# Side-chain requirements of a minibinder against holo-[acyl-carrier-protein] synthase

Target, holo-[acyl-carrier-protein] synthase: MILGIGTDLIEIARIARSVERYGESFLHRVYTEEEIAYCQRKKKNAAESFAARFAAKEAGAKALGTGISRGVALTEFAVTREPSGRPVLQFHGRAAEIAKAMGIARVSLSLTHTKEMAMAVVIVEGE

Starting minibinder, 64 residues: SALRERRRRQARMDLMDEFWNDFFDGVEKSDEDPDELMSKLWAELDAKVDAIMAAIDASGGDDQ

A model of the two together, with the target as the first chain:
């Protein structure tokens, strides 16, 4: 049973400017260490990868119905990869507690981007 | 109340796009410290949510 759905679009340039302006301060506030390492390995495509993950975190928060707040940080929505290379969304901390309370058994994530925009879709399902 | 708390979260969620637009606009147009900018915007968001909740309470707290 679908318990929630969230989508988000973000301009890649806005993420790139935030990284340029604030550097590591912005990155560590929004992304996990693993996410930063992965995105930076993409080199000239790093901004696209960061933007996609930003969209994923916002989409995840919308799917849970929590939003982002001082008590539910963006780092609590983490994009990792399966051995196949498929991206997956994990919930941590307060977000994980909310997901458990909602009875979420499965989380689906899809990422895409153009040269200008990144998009994510998150669906959360119960049994 | 659990219903009131869900309404508060929904109100915050409804304002999140504006919050991020304001943050990215601030990054592009201001030299504010990012922690100070973020703190200011959270306070503004909380104030807007409080006003929405106050309006709901004043209308009789419709829980239906």
């Amino acid at each position: 049973m679908i318990l929630g759905i969230g989508t988000d679009l973000i301009e890649i340039a806005r993420i790139a400017r935030s990284v340029e302006r604030y550097g590591e301060s912005f990155l560590h506030r929004v992304y996990t260490e693993e996410e930063i390492a992965y995105c930076q390995r993409k080199k000239k495509n790093a901004a696209e990868s960061f933007a996609a993950r930003f969209a994923a975190k916002e989409a995840g928060a919308k799917a849970l119905g929590t939003g982002i707040s001082r008590g539910v940080a963006l780092t609590e929505f983490a994009v990792t990869r399966e051995p196949s290379g498929r991206p997956v969304l994990q919930f941590h901390g307060r977000a994980a507690e909310i997901a458990k309370a909602m009875g979420i058994a499965r989380v689906s994530l899809s990422l895409t981007h153009t040269k200008e925009m990144a998009m994510a879709v998150v669906i959360v399902e119960g049994e | 109340s659990a219903l009131r708390e869900r309404r508060r979260r929904q109100a915050r969620m409804d304002l999140m796009d504006e919050f991020w637009n304001d943050f990215f606009d601030g990054v592009e147009k201001s030299d504010e410290d990012p922690d100070e900018l973020m703190s200011k915007l959270w306070a503004e968001l909380d104030a807007k949510v409080d006003a929405i909740m106050a309006a709901i309470d004043a209308s009789g707290g419709d829980d239906q």

The site on the target combined hydrophobic side chains (Ile10, Tyr22, Phe26, Phe54, Leu74), a set of arginines (Arg14, Arg17, Arg21, Arg29) and a loop running from Gly65 to Arg70. The binder met it with two helices joined by a short loop. All structures and binding effects described here were predicted by computation, and none was measured. Each mutant was built from, and compared with, the best design so far, called the incumbent.

## The target's arginines and loop

The first mutant combined Ser30Thr, Asp35Asn and Trp42Arg. In the starting binder, Ser30 made a backbone hydrogen bond to target Arg21, Asp35 formed a salt bridge with target Arg29, and Trp42 lay against target Ile68, Ser69 and Arg70. This form of the binder was predicted to grip the target less tightly. It could not be placed reliably. Removing an acid and adding an arginine may have suited this basic surface poorly, but the swaps were not separated.

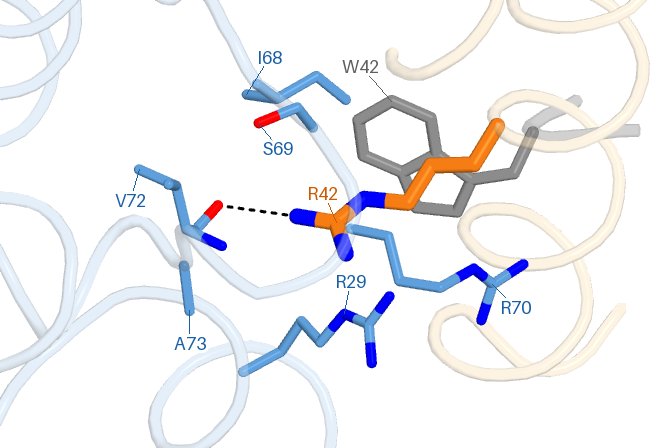
Trp42Arg, with the old side chain in gray, the new one in orange and target residues, including Arg29, Ile68, Ser69 and Arg70, in blue. The close-ups each come from a single predicted structure, whose polar contacts are dashed; the text follows the consensus of the predictions, so the two can differ.

Phe23Met, Asp25Glu and Ser30Asp altered binder residues that had, respectively, touched target Phe26, paired with target Arg14 and hydrogen-bonded to target Arg21. Computed binding after these swaps was far weaker. No dependable structure emerged, leaving a lost aromatic contact, an overlong acid and a disturbed binder loop all as possible causes.

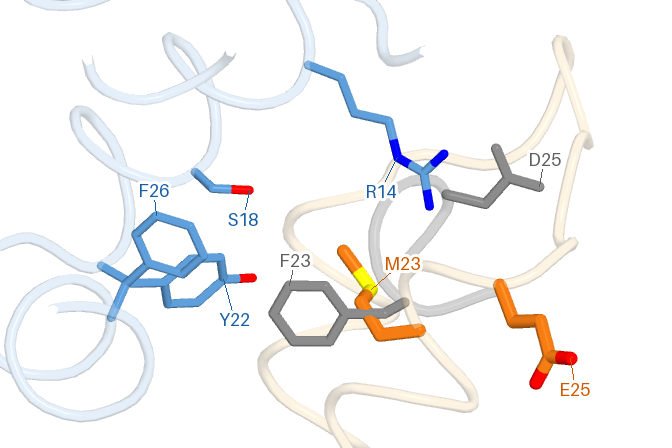
Phe23Met and Asp25Glu beside target Arg14, Ser18, Tyr22 and Phe26.

Trp42Met alone replaced the second-helix indole that rested on target Ile68, Ser69 and Arg70. The model suggested that this swap left affinity lower than before. The methionine's contacts were uncertain, but in this background the binder may have relied on the broad ring to hold the target loop.

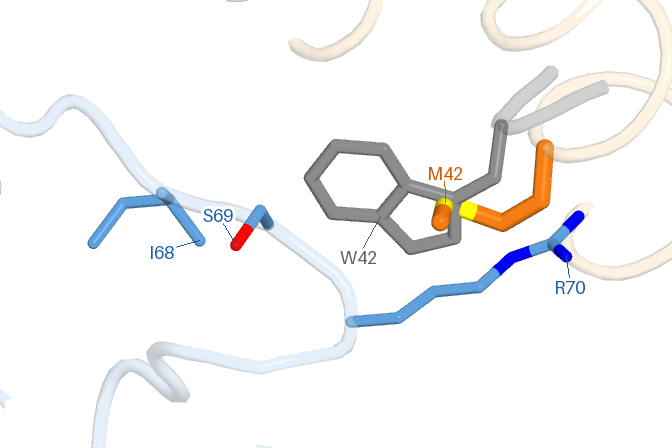
Trp42Met, laid onto the earlier design's pose, with target Ile68, Ser69 and Arg70.

The next mutant paired Trp42Met with Pro34Phe, replacing a proline that began the binder's second helix and touched target Tyr22. Following these swaps, the binder was expected to bind more weakly than the incumbent. Its placement was unresolved, and the result showed only that the phenylalanine did not make up for Trp42Met here.

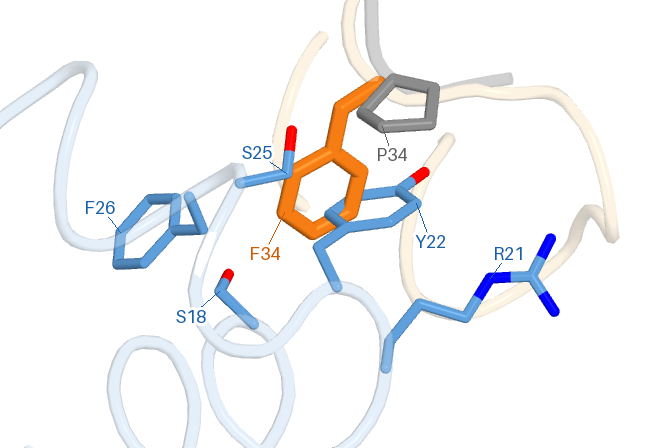
Pro34Phe, laid onto the earlier design's pose, near target Arg21, Tyr22, Ser25 and Phe26.

Glu28Ile changed a first-helix residue that formed a salt bridge with target Arg14 and leaned on target Arg17. Against the target, this variant was predicted to perform worse than the incumbent. No trustworthy arrangement was obtained, although a hydrocarbon side chain would plausibly be a poor substitute for an acid among arginines.

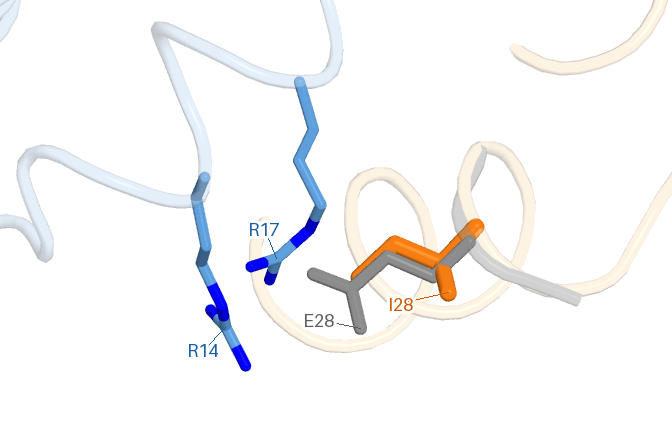
Glu28Ile with target Arg14 and Arg17.

## The binder's connecting loop and its flanking helices

Asp33Ser and Pro34Phe were made together, still on the starting design. Binder Asp33, in the connecting loop, had no lasting contact with the target, while Pro34 met only target Tyr22. The doubly swapped form was predicted to grip the target far more tightly, and it became the incumbent.

Binder Phe34 now nestled against target Tyr22, Ser25, Phe26 and Arg29, whereas Ser33 only grazed that tyrosine. Elsewhere, binder Met16 gained contacts with target Glu58, Lys62 and Gly67, and binder Glu28 lost its salt bridge to target Arg14. The ring probably covered surface that proline could not reach, but this comparison could not divide the credit between the swaps.

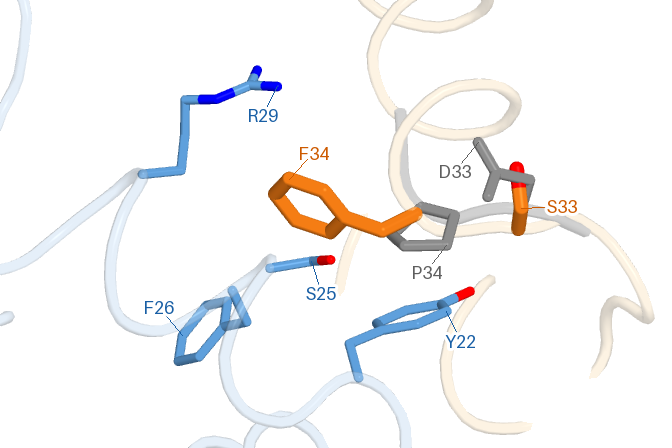
Pro34Phe and Asp33Ser with target Tyr22, Ser25, Phe26 and Arg29.

Glu28Asn and Leu37Lys followed. In the new incumbent, Glu28 formed a salt bridge with target Arg17, and Leu37 lay against target Tyr22. Predicted binding after these swaps was far weaker. The complex could not be modelled with confidence. Loss of the ion pair, or a positive charge in place of a hydrophobic contact, could each have contributed.

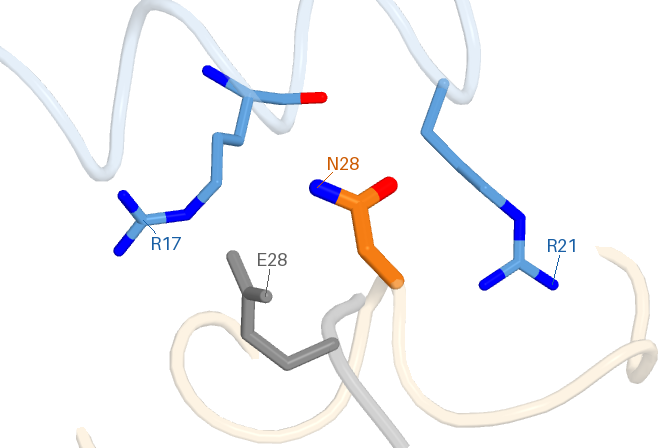
Glu28Asn, laid onto the earlier design's pose, with target Arg17 and Arg21.

Trp42Met was then made in the binder carrying Ser33 and Phe34, where the tryptophan still covered target Ile68, Ser69 and Arg70. The model suggested that the swap left affinity higher than before, and it was carried forward. Met42 only brushed target Arg29 and Ile68. On the binder's first helix, Arg12 gained a hydrogen bond to the backbone of target Gly65 and contact with target Thr66, Met16 reached target Ala61, and Met13 left target Gly65 and Gly67. With the binder better anchored elsewhere, a smaller residue may have let that helix settle differently.

The same swap had thus had opposite effects in two backgrounds. Moreover, this incumbent differed from the unfavorable Pro34Phe and Trp42Met mutant only by Asp33Ser, so the serine swap mattered in this setting, although its slight contact did not explain why.

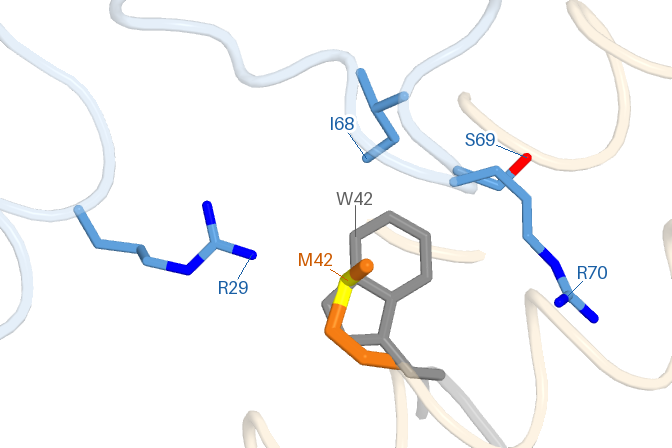
Trp42Met with target Arg29, Ile68, Ser69 and Arg70.

## The hydrophobic center and its margins

Trp20Lys and Met38Asp put a charge on each binder helix. Trp20 had sat among target Phe54, Ile68 and Leu74 and hydrogen-bonded to target Glu58, while Met38 touched target Arg29. Following these swaps, the binder was predicted to bind far more weakly.

The binder shifted on the target. Its Lys20 paired with target Asp8, hydrogen-bonded to the backbone of target Leu9 and touched target Ile10 and Phe54, and its Asp38 paired with target Arg29. Binder Phe19 and Phe23 lost contact with target Ile68 and Tyr22, respectively. The new salt bridges apparently could not repay the disrupted hydrophobic packing.

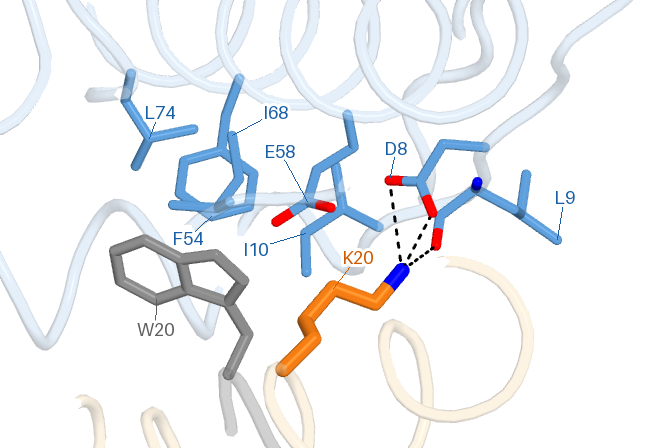
Trp20Lys among target Asp8, Leu9, Ile10, Phe54, Glu58, Ile68 and Leu74.

Val27Glu and Glu32Trp came next. Binder Val27 had fitted against target Arg17, Ser18, Arg21 and Tyr22, with a backbone hydrogen bond to Arg21, and binder Glu32 made backbone hydrogen bonds to target Arg21 and Tyr22. In the computation, this variant performed far worse against the target than the incumbent. Its binding mode was uncertain. A carboxylate may have been costly in the valine's snug position, or the bulky indole may have distorted the binder's loop.

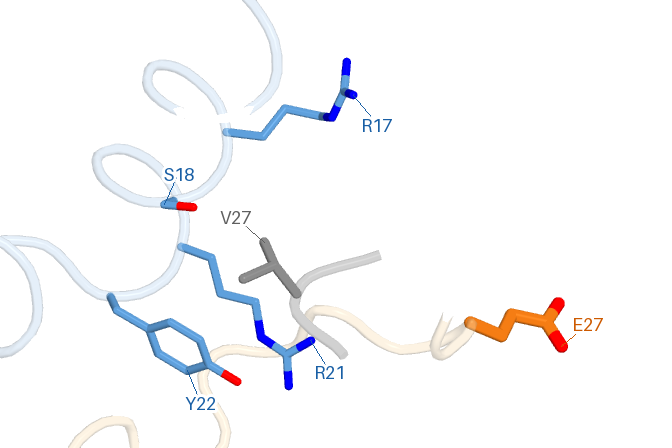
Val27Glu, laid onto the earlier design's pose, with target Arg17, Ser18, Arg21 and Tyr22.

Arg7Leu changed a residue early in the first helix that had no persistent target contact. The Arg7Leu form was predicted to grip the target less tightly. Leu7 likewise found no partner. Binder Arg12 exchanged target Gly65 and Thr66 for Ser69, binder Met13 regained target Gly65, and binder Met38 lost target Arg29. The effect was presumably indirect, since contacts at position 7 did not explain it.

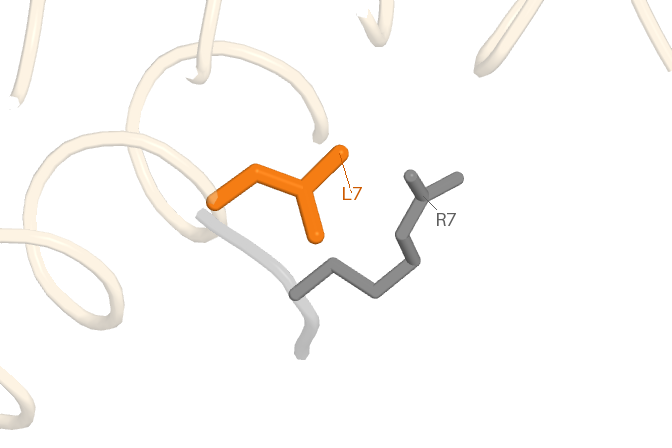
Arg7Leu, with the old binder laid onto the new pose and no target residue close enough to be drawn.

Trp20Leu and Phe23Val replaced two first-helix aromatics, the former lodged by target Phe54, Glu58, Ile68 and Leu74 and the latter against target Tyr22 and Phe26. Modelled binding after these swaps was far weaker. Binder Leu20 touched only target Glu58, and Val23 made no sustained contact. Among other changes, binder Arg12 again moved to target Ser69, and binder Asp35 gained a salt bridge with target Arg29. Hydrophobic character alone seemed insufficient, probably because the shorter side chains could not span the gap.

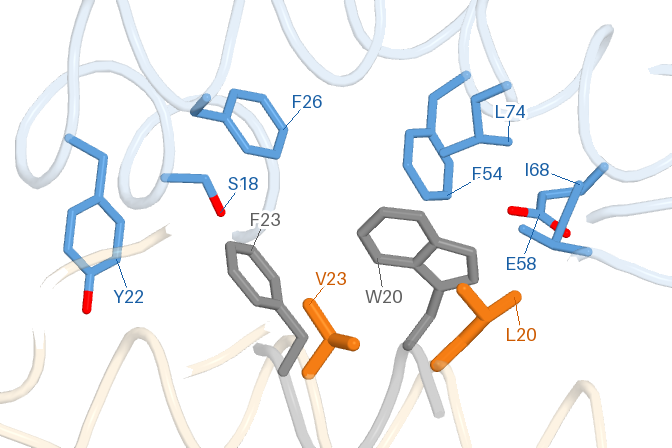
Trp20Leu and Phe23Val with target Tyr22, Phe26, Phe54, Glu58, Ile68 and Leu74.

Phe34Lys exchanged the binder ring that lay against target Tyr22, Ser25, Phe26 and Arg29. The model suggested that this left affinity far lower than before. No reliable geometry was found, but the single swap pointed directly to position 34. Lysine probably both forfeited aromatic packing and brought a like charge toward target Arg29.

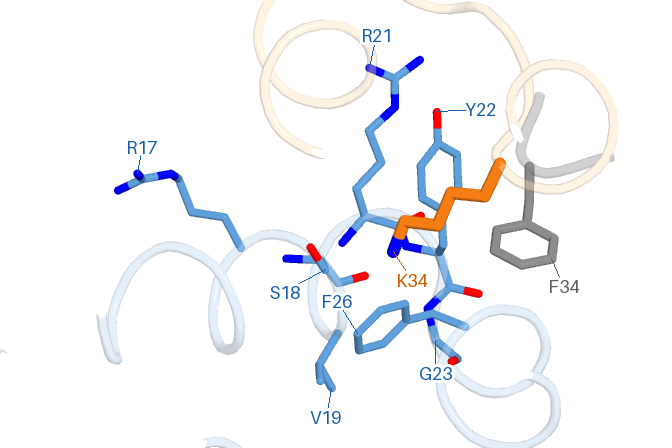
Phe34Lys, laid onto the earlier design's pose, near target Arg21, Tyr22 and Phe26.

## The two ends of the interface

Arg12Lys kept the charge of a binder residue that hydrogen-bonded to the backbone of target Gly65 and touched target Thr66. Following this swap, the binder was expected to bind about as strongly as before, and the incumbent was retained. Lys12 merely skimmed target Gly65, Thr66 and Gly67, which suggested that the arginine's hydrogen bond was worth little by itself.

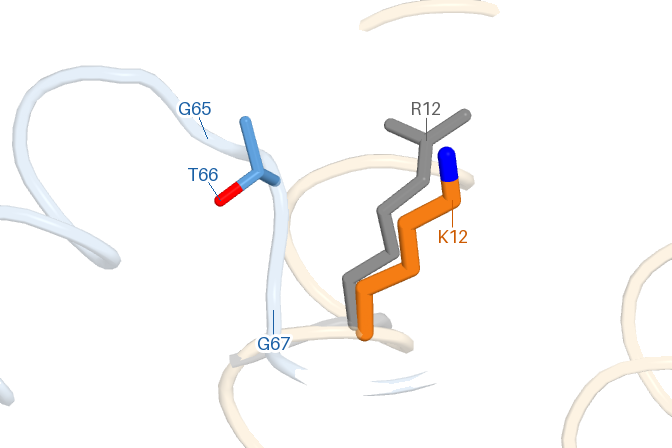
Arg12Lys with target Gly65, Thr66 and Gly67.

Glu28Gln substituted an amide for the binder acid that paired with target Arg17. Against the target, this variant was predicted to perform far worse than the incumbent. Its contacts could not be assigned. Because glutamine nearly preserves the shape of glutamate, lost charge was the likeliest cause, in keeping with the isoleucine and asparagine mutants at this position.

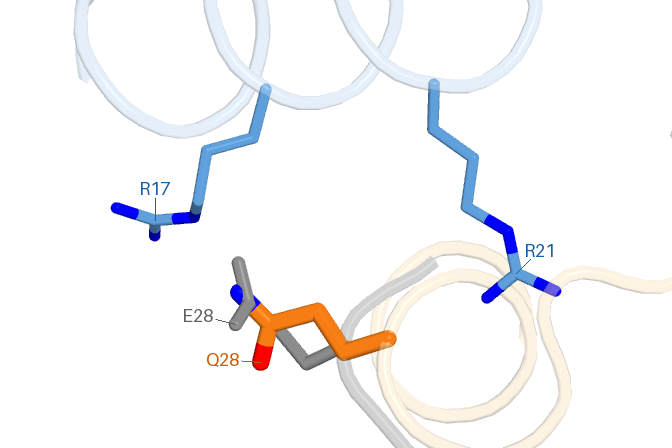
Glu28Gln, laid onto the earlier design's pose, with target Arg17 and Arg21.

Arg12Tyr, Met13Ala and Leu45His were introduced together. Binder Arg12 had engaged target Gly65 and Thr66, Met13 touched target Lys62, and Leu45, on the second helix, met target Ile68 and Ser69. This form was predicted to grip the target more tightly, and it became the incumbent. Tyr12 lay along target Thr66, Ser69 and Arg70, Ala13 still reached target Lys62, and His45 retained target Ile68, which binder Trp20 no longer touched. The tyrosine may have covered loop surface once occupied by binder Trp42, although no swap was tested alone.

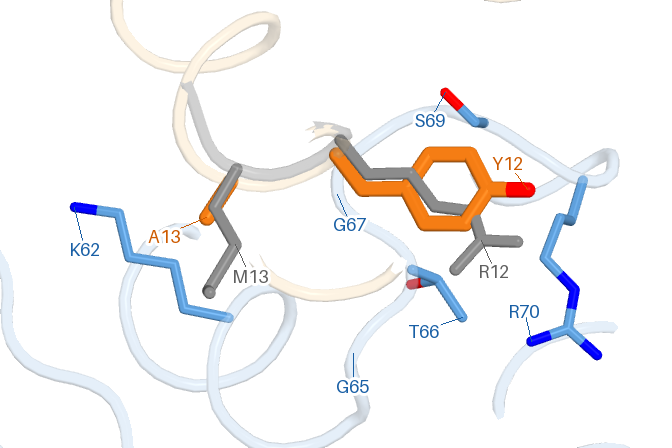
Arg12Tyr and Met13Ala with target Lys62, Gly65, Thr66, Gly67, Ser69 and Arg70.

## The interface as a whole

This last incumbent was the best design overall. It carried Arg12Tyr, Met13Ala, Asp33Ser, Pro34Phe, Trp42Met and Leu45His, had a confidently modelled interface, and was predicted to bind far better than the starting design.

Final sequence: SALRERRRRQAYADLMDEFWNDFFDGVEKSDESFDELMSKLMAEHDAKVDAIMAAIDASGGDDQ

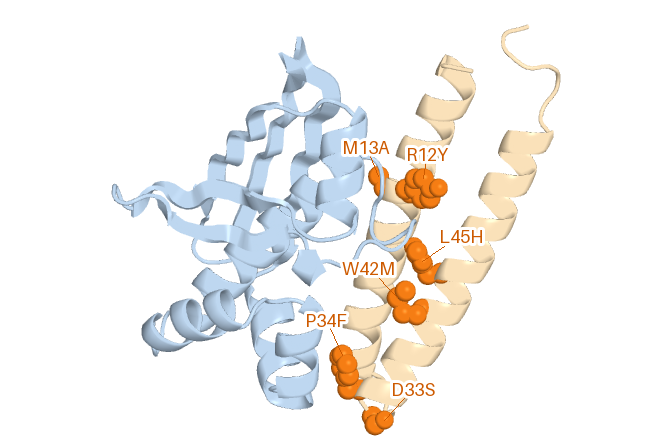
The final complex, with the target in pale blue, the binder in pale orange and side chains that differ from the start as orange spheres.

The predictions favored a binder with large aromatics at the center: Trp20 against target Phe54, Glu58 and Leu74, and Phe23 and Phe34 against target Tyr22 and Phe26. Of these, only Phe34 was tested by a single swap. Binder Val27, Leu37 and Met38 supplied surrounding nonpolar contact, as did Met16, Phe19 and Phe24, which were never varied. The predictions also favored a negative charge at binder position 28, facing target Arg17, and serine over aspartate at position 33. Near the target loop they were more permissive, accepting arginine, lysine or, alongside Ala13 and His45, tyrosine at binder position 12, and preferring methionine at position 42 only once Ser33 and Phe34 were both present.

The changes to avoid, according to the same predictions, were neutralizing binder Glu28, shrinking the central aromatics, placing charges at the hydrophobic positions and replacing Arg7 with leucine, even though that residue had no lasting contact with the target.